# A minibinder for a blue copper protein

The target is a blue (type 1) copper domain-containing protein from Pseudomonadota.

Target sequence: MKTFKPDPRRRLILSAGGGLLLSAIVFRRANAADEIEIAMSGTPTGSDVWFRPNGLWVKRGQAVRWVNRDVGNVHTTTAYHPDNHKPLRMPKSAHAWDSGYLLPNESFVVTFQETGVYDYFCTPHEHAGMVGRIVVGEVDAAERPYADTDAQLPAVAVAGFPDIASILKTKR

Starting binder: MSVKTVNISVEYKGKDKVTDDDVEDEFLEVLKEKGLLDEDAEIEMDIVRRGNRLVVIAEADGNDVYQMNVKLVKR

This is the structural model for those sequences.
Amino acid sequence: MKTFKPDPRRRLILSAGGGLLLSAIVFRRANAADEIEIAMSGTPTGSDVWFRPNGLWVKRGQAVRWVNRDVGNVHTTTAYHPDNHKPLRMPKSAHAWDSGYLLPNESFVVTFQETGVYDYFCTPHEHAGMVGRIVVGEVDAAERPYADTDAQLPAVAVAGFPDIASILKTKR
Amino acid sequence: MSVKTVNISVEYKGKDKVTDDDVEDEFLEVLKEKGLLDEDAEIEMDIVRRGNRLVVIAEADGNDVYQMNVKLVKR
């Protein structure tokens, strides 16, 4: 019987990343005109995969660049939207995106104009919980724009979205 | 539920072209040889092409993901 456990590799990676990359986080906030990077990453075997940061607040008009920094795996950044054959988990008035497969070191840019909460995922890794959330502009910390359960998403994906309140605490 | 990525590198020497069917069939055989597929697994495959490189992505039973990296080498 195959038993899925909480991934200790994710905890180990987060500990190393947290200790190693605090200065990188500080470095990144210096320029309003710069693109903010989200890294797409994974272990060499692909046993653990993630967006970093997986929760991000941005001002309206901010460009975000996803960069595949995983030398061994392809990744996508794909919005939860009916155009991508997924439920709507972004502002109805905003345009969906789908990078398609990004090979190592390839990147994809989205500029966010519409205020709201944007959920996204990596297409091949949705069942691994490789999801992210971007909060654009002024959004209420108590807002719950999307259901806590969704029959069209894996439970591990739904559980992977950071709380809006937690994301808002990272503003600035 | 866990996601597995098996990275397999293949060079096709003396070729500057392969068909999608050929690489998908080879990947299926590789996955079978490695014992990574249940007898009744349902497989979906996609291919990404970038010049002389291609990557085949296979999803088994809606949750296991495998990857084969292919490089075409002229002569």
């Amino acid at each position: 019987m195959k038993t899925f456990k909480p991934d200790p590799r994710r905890r180990l990676i987060l500990s190393a990343g947290g200790g190693l990359l605090l200065s990188a986080i500080v470095f990144r906030r210096a320029n309003a005109a710069d693109e903010i990077e989200i890294a797409m990453s994974g272990t060499p075997t692909g046993s653990d995969v993630w967006f970093r940061p997986n929760g991000l607040w941005v001002k309206r008009g901010q460009a975000v660049r996803w960069v595949n920094r995983d030398v061994g795996n392809v990744h996508t950044t794909t919005a939860y939207h009916p155009d991508n054959h997924k439920p709507l988990r972004m502002p109805k008035s905003a345009h969906a995106w789908d990078s398609g497969y990004l090979l190592p070191n390839e990147s994809f840019v989205v500029t966010f104009q519409e205020t709201g909460v944007y959920d996204y995922f990596c297409t091949p890794h949705e069942h691994a919980g490789m999801v992210g959330r971007i909060v654009v502009g002024e959004v209420d910390a108590a807002e719950r724009p999307y259901a806590d359960t969704d029959a069209q998403l894996p439970a591990v994906a739904v559980a992977g979205f950071p709380d809006i309140a937690s994301i808002l605490k990272t503003k600035r | 539920m866990s996601v597995k990525t098996v990275n397999i590198s293949v060079e096709y020497k003396g070729k500057d072209k392969v068909t999608d069917d050929d690489v998908e069939d080879e990947f299926l055989e590789v996955l079978k040889e490695k014992g990574l597929l249940d007898e009744d697994a349902e497989i979906e495959m996609d291919i990404v092409r970038r010049g002389n490189r291609l990557v085949v992505i296979a999803e088994a039973d809606g949750n296991d993901v495998y990857q084969m990296n292919v490089k075409l080498v002229k002569r």

All structures and outcomes here are computed rather than measured, with each change judged by how a prediction rates the interface.

## The binder's loops and middle strands

Problem: In round 1 the incumbent, or best design so far, is the starting binder. What happens with R53E in its strand 3 and G62Y in a loop?

Solution: The pair scores below the incumbent and is dropped. R53 only grazes target L103, and the backbone of G62 hydrogen-bonds to target H127. The variant cannot be placed reliably, and either change could be responsible.

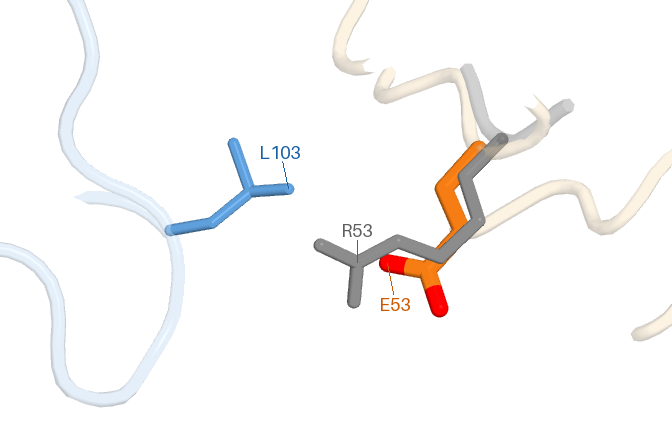
R53E beside target L103, with the old side chain gray, the new one orange and target residues blue. In every panel, a dashed line is a polar contact in that particular model; the description keeps to bonds found in a majority of the models.

Problem: What does S2R do in the binder's N-terminal loop?

Solution: Predicted binding is essentially unchanged, so the incumbent stays. S2 has no steady partner, and although the binder shifts, the long arginine merely brushes target S47.

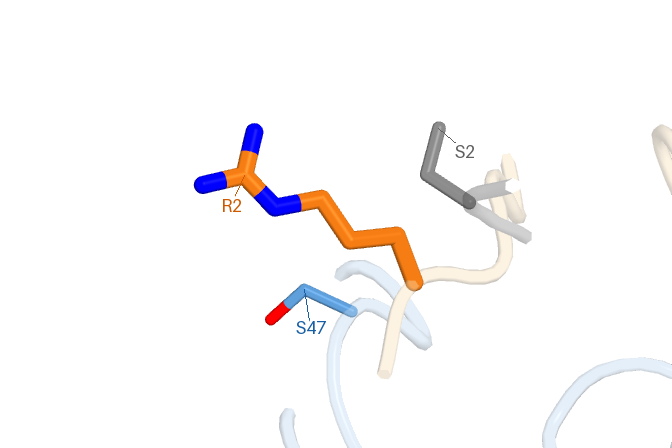
S2R near target S47.

Problem: How does V48Y, in the binder's strand 2, fare?

Solution: The modelled interface deteriorates, and valine stays. V48 rests against target Y101 and L103, whereas the tyrosine variant finds no dependable placement. This patch may suit only a compact, nonpolar side chain.

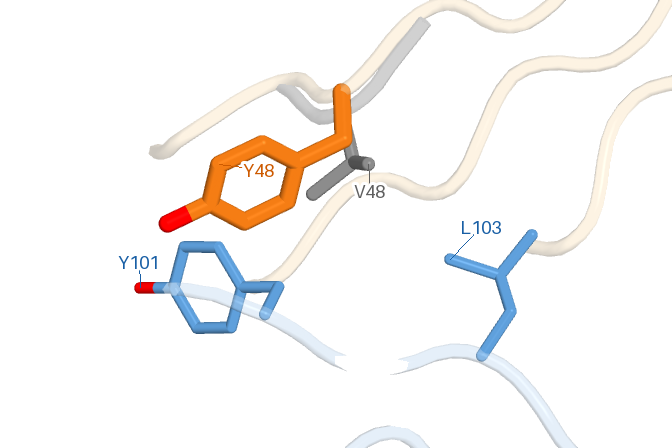
V48Y beside target Y101 and L103.

Problem: What if S2R comes together with its neighbor V3A?

Solution: The pair scores above the incumbent and replaces it. The binder shifts, and R2 now forms a salt bridge with target D48, hydrogen-bonds to the backbones of S47 and A128, and lies against A128 and V156. Where V3 touched target A128, A3 meets H127 and pairs with its backbone. Binder N7 gains a backbone bond to target T45, while binder Q67 loses its bond to G72. Since S2R alone makes little difference, the smaller neighbor may let arginine reach its partners, but V3A is not tested alone.

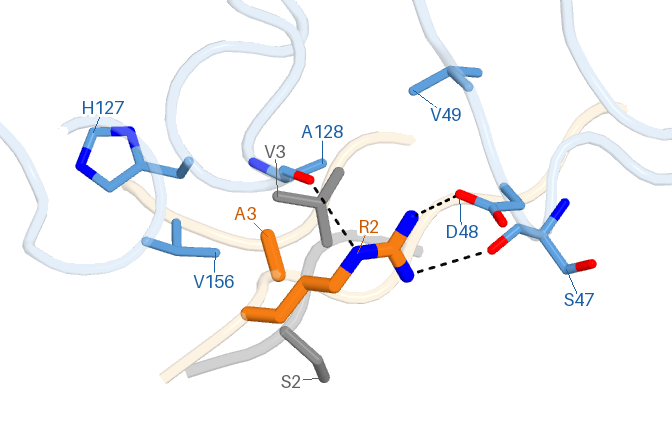
S2R and V3A among target S47, D48, H127, A128 and V156.

Problem: What follows from R2F, with V55L in the binder's strand 3?

Solution: Predicted binding is sharply reduced, and both are discarded. No trustworthy pose emerges. Phenylalanine cannot supply arginine's salt bridge or side-chain hydrogen bonds, and leucine adds bulk where V55 meets target V74. Their effects cannot be separated.

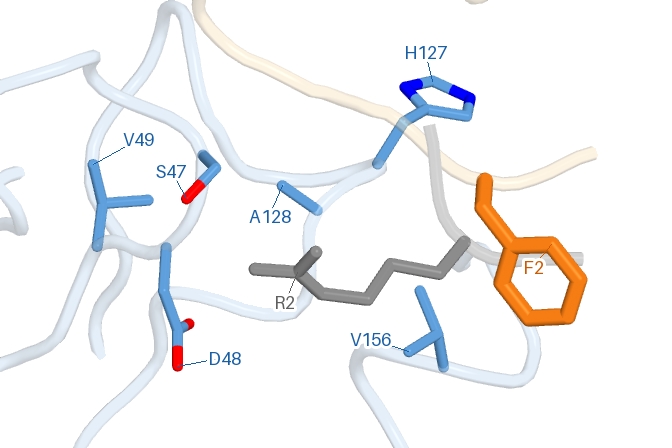
R2F near target S47, D48, A128 and V156.

## The binder's first and fourth strands

Problem: What does N7K do in strand 1?

Solution: It is predicted to destabilize the complex and is not kept. N7 bonds to the backbones of target P44 and T45. In a shifted pose, lysine keeps the T45 pairing, trades the P44 bond for bonds to the T43 and V71 backbones, and adds a salt bridge with D70. These richer contacts do not explain the decline.

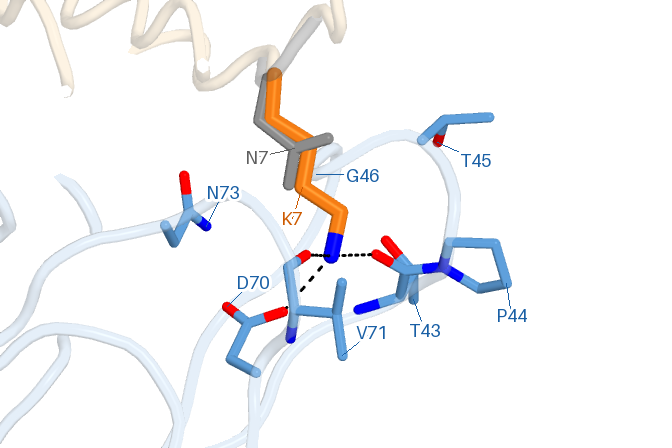
N7K among target T43, P44, T45, D70 and V71.

Problem: How does V65R fare in strand 4?

Solution: It scores far below the incumbent, which stays. V65 sits against target P124 and H125, and with arginine the binder has no convincing position. A long, charged side chain probably lacks room here.

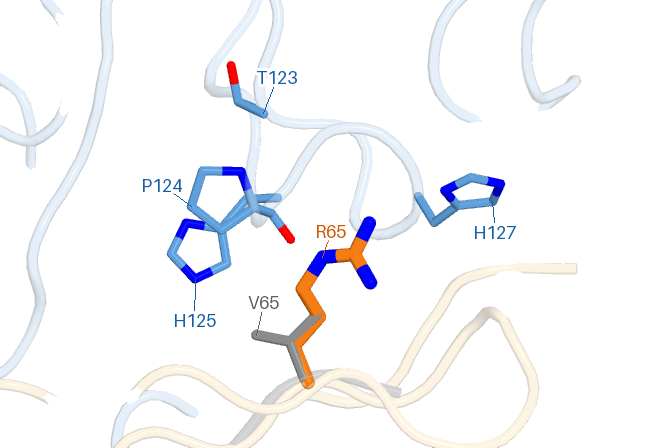
V65R beside target P124 and H125.

Problem: What comes of two histidines in the binder, R2H and N7H?

Solution: The modelled interface deteriorates, so neither is adopted. H2 only skims target S47 and A128, without the salt bridge to D48. H7 bonds to the target's G72 backbone instead of P44 and T45. As the binder moves, its A3 also loses the pairing with target H127. This round cannot apportion the loss.

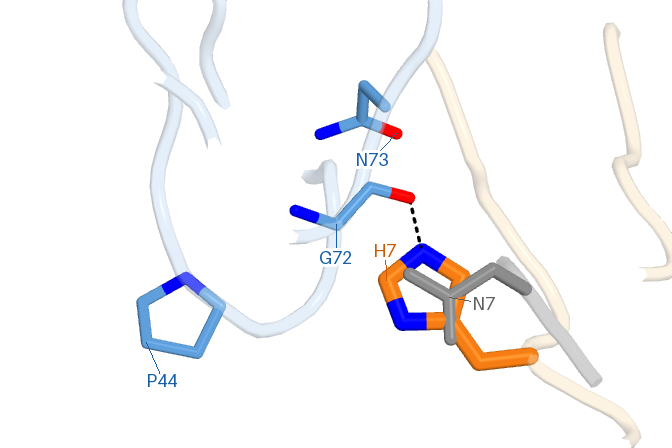
N7H near target P44, G72 and N73.

## The sheet face and its edges

Problem: What is the effect of V48E on the binder's strand 2?

Solution: Predicted binding is greatly reduced, and the change is rejected. The prediction cannot settle on a pose. Glutamate would bring a charge against target Y101 and L103, near acidic E106. Like the tyrosine result, this suggests a preference for a small hydrophobic group.

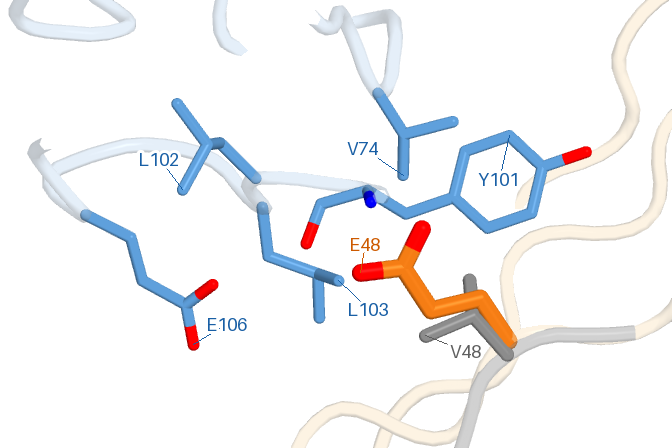
V48E near target Y101, L103 and E106.

Problem: What about R50N, further along that strand?

Solution: This is predicted to destabilize the complex severely, so arginine remains. R50 lies against target L103, bonds to the Y101 backbone and forms a salt bridge with E106. The variant has no reliable placement, plausibly because asparagine lacks both the reach and the charge.

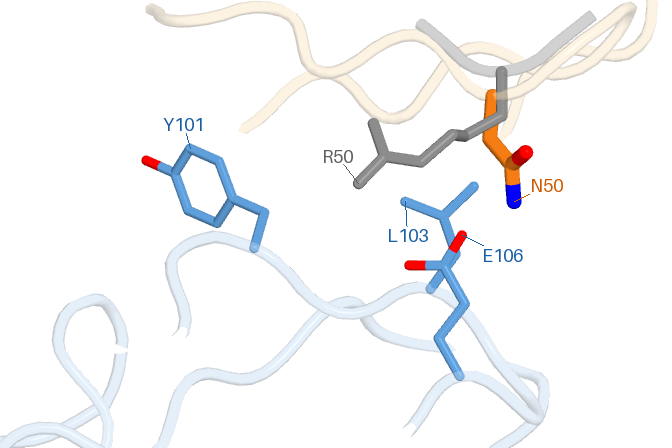
R50N beside target Y101, L103 and E106.

Problem: How does the binder respond to N7H alone?

Solution: It scores below the incumbent and is set aside. H7 bonds to the backbones of target P44 and G72 but loses the T45 pairing. The binder shifts, and despite new contacts elsewhere, its R2 lets go of target D48 and A128. Both larger residues tried at position 7 move the binder, so asparagine's size may matter.

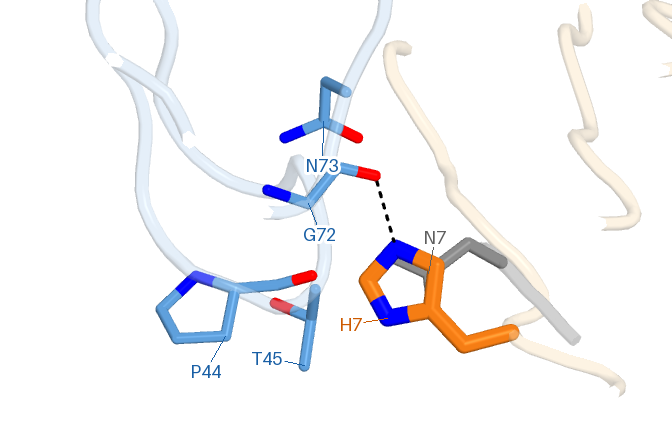
N7H among target P44, T45, G72 and N73.

Problem: What does N69R do in the binder's strand 4?

Solution: The modelled interface deteriorates badly, and asparagine stays. N69 hydrogen-bonds to the backbone of target G72, while the variant's position is uncertain. Arginine also donates hydrogen bonds, but may be too long for so close a partner.

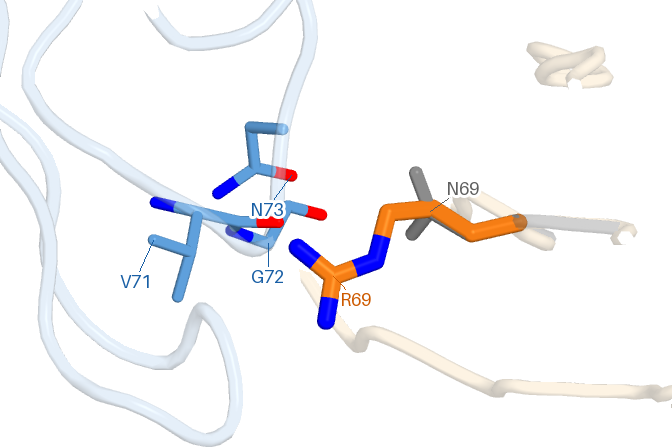
N69R near target V71, G72 and N73.

Problem: What happens when the binder takes A3T and V48Y together?

Solution: The pair scores well below the incumbent and is dropped. No credible pose remains to preserve A3's pairing with target H127 or V48's contact with Y101 and L103. V48Y already hurts the starting design on its own, so threonine's share is unknown.

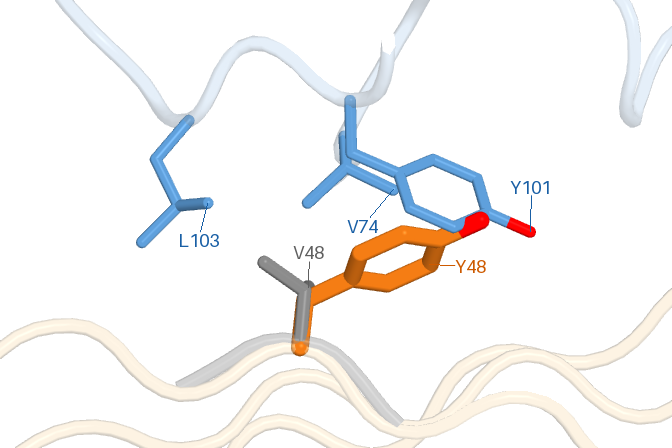
V48Y near target V74, Y101 and L103.

## The binder's outer strands and helix

Problem: What does V6A do in strand 1?

Solution: Predicted binding is greatly improved, making this the new incumbent. V6 scarcely reaches target T45 and G46, but A6 pairs backbone to backbone with G46. In the shifted pose, binder A3 gains contact with target A128, and binder N7 gives up its bond to P44. Trimming the side chain probably lets the two main chains approach more closely.

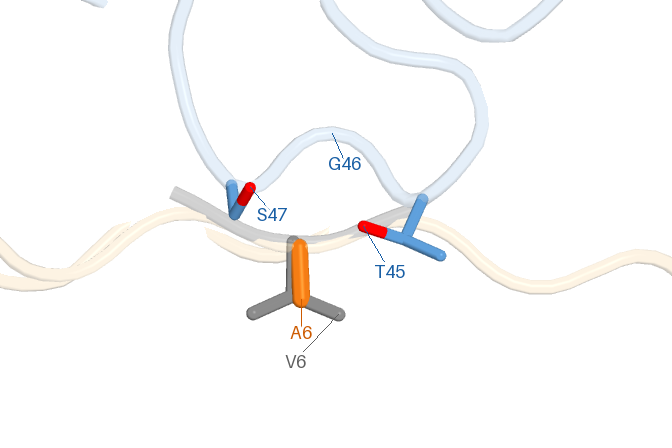
V6A beside target T45, G46 and S47.

Problem: How does Q67I fare in strand 4?

Solution: It scores about level with the incumbent, so glutamine is retained. Isoleucine keeps contact with target N73 and replaces a hydrogen bond to the V74 backbone with nonpolar contact. The binder shifts, and its T5 swaps bonds to the target's G46 and S47 backbones for one to H125. Gains and losses appear to cancel.

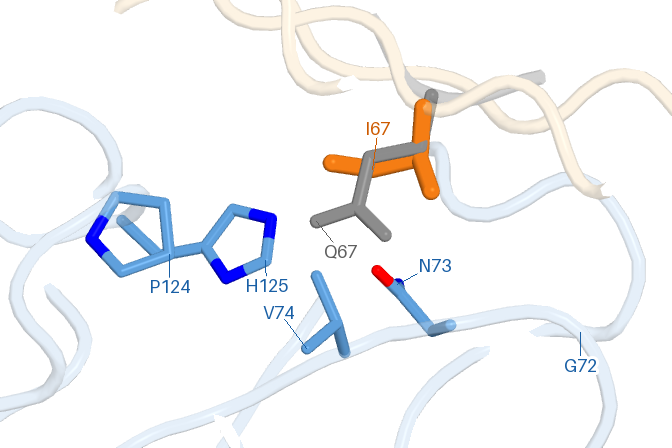
Q67I beside target N73 and V74.

Problem: What follows from L28W in the binder's helix and D46L in its strand 2?

Solution: Together they are predicted to destabilize the complex, and neither is kept. L28 hardly meets target K2, and W28 has no steady partner. In a shifted pose, L46 touches target Y101 but cannot make aspartate's hydrogen bond to it. That loss may matter, though an indirect effect of tryptophan is also possible.

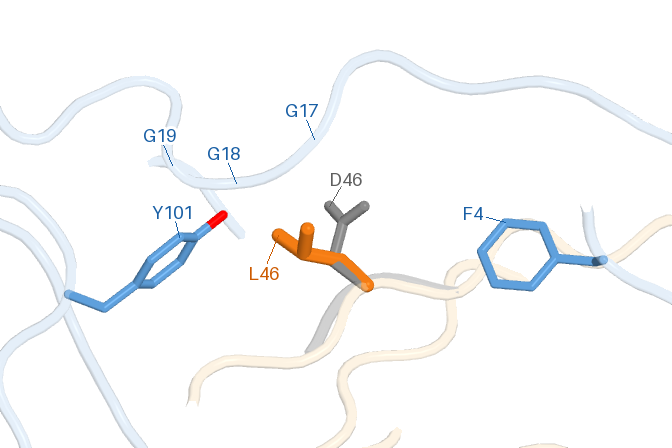
D46L with target Y101.

Problem: What does V65S do in strand 4?

Solution: The modelled interface improves, and the variant becomes the incumbent. Valine's contact with target P124 and H125 gives way to a hydrogen bond with the P124 backbone. The binder shifts, bringing its R50 against target E106. Given the arginine result, this site seems to favor a small side chain, especially one that can bond to backbone.

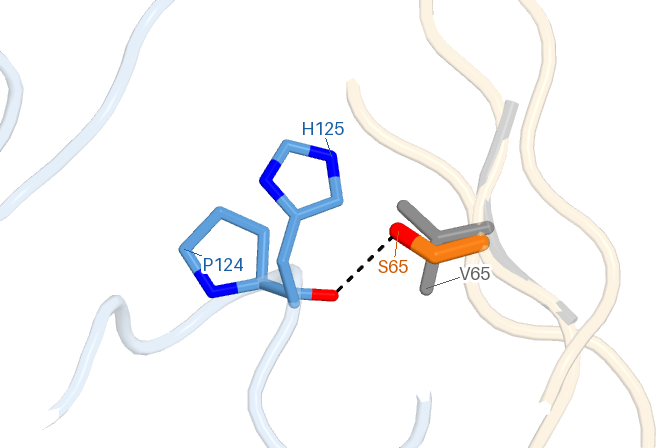
V65S beside target P124 and H125.

## The whole interface

The best design carries S2R, V3A, V6A and V65S. It scores far above the starting binder, with a confidently predicted interface.

Final binder: MRAKTANISVEYKGKDKVTDDDVEDEFLEVLKEKGLLDEDAEIEMDIVRRGNRLVVIAEADGNDSYQMNVKLVKR

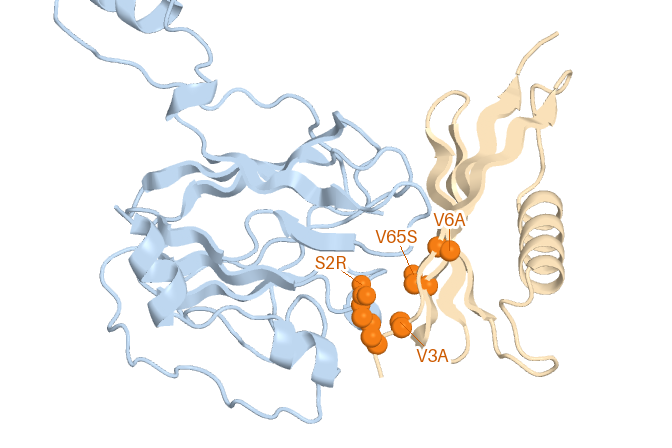
The final complex, with the target pale blue, the binder pale orange and side chains that differ from the start as orange spheres.

The predictions favor a binder that lies close to the target's exposed loop backbone. Binder T5, A6 and N7 hydrogen-bond along target T45 to S47, and binder A3 pairs with H127, with alanine's small size apparently helping at positions 3 and 6. Short polar side chains suit binder positions 7 and 69, by target G72, and position 65, by P124. Position 67 accepts glutamine or isoleucine.

On either flank, the favored design has an arginine facing an acid: binder R2 with target D48, and binder R50 with target E106. Between them, binder V48, V55 and I57 cover target Y101 and V74, while binder D46 hydrogen-bonds to Y101.

The predictions disfavor a large ring or an acid at binder position 48, lysine or histidine at 7, arginine at 65 or 69, and trading R50 for a short, neutral side chain.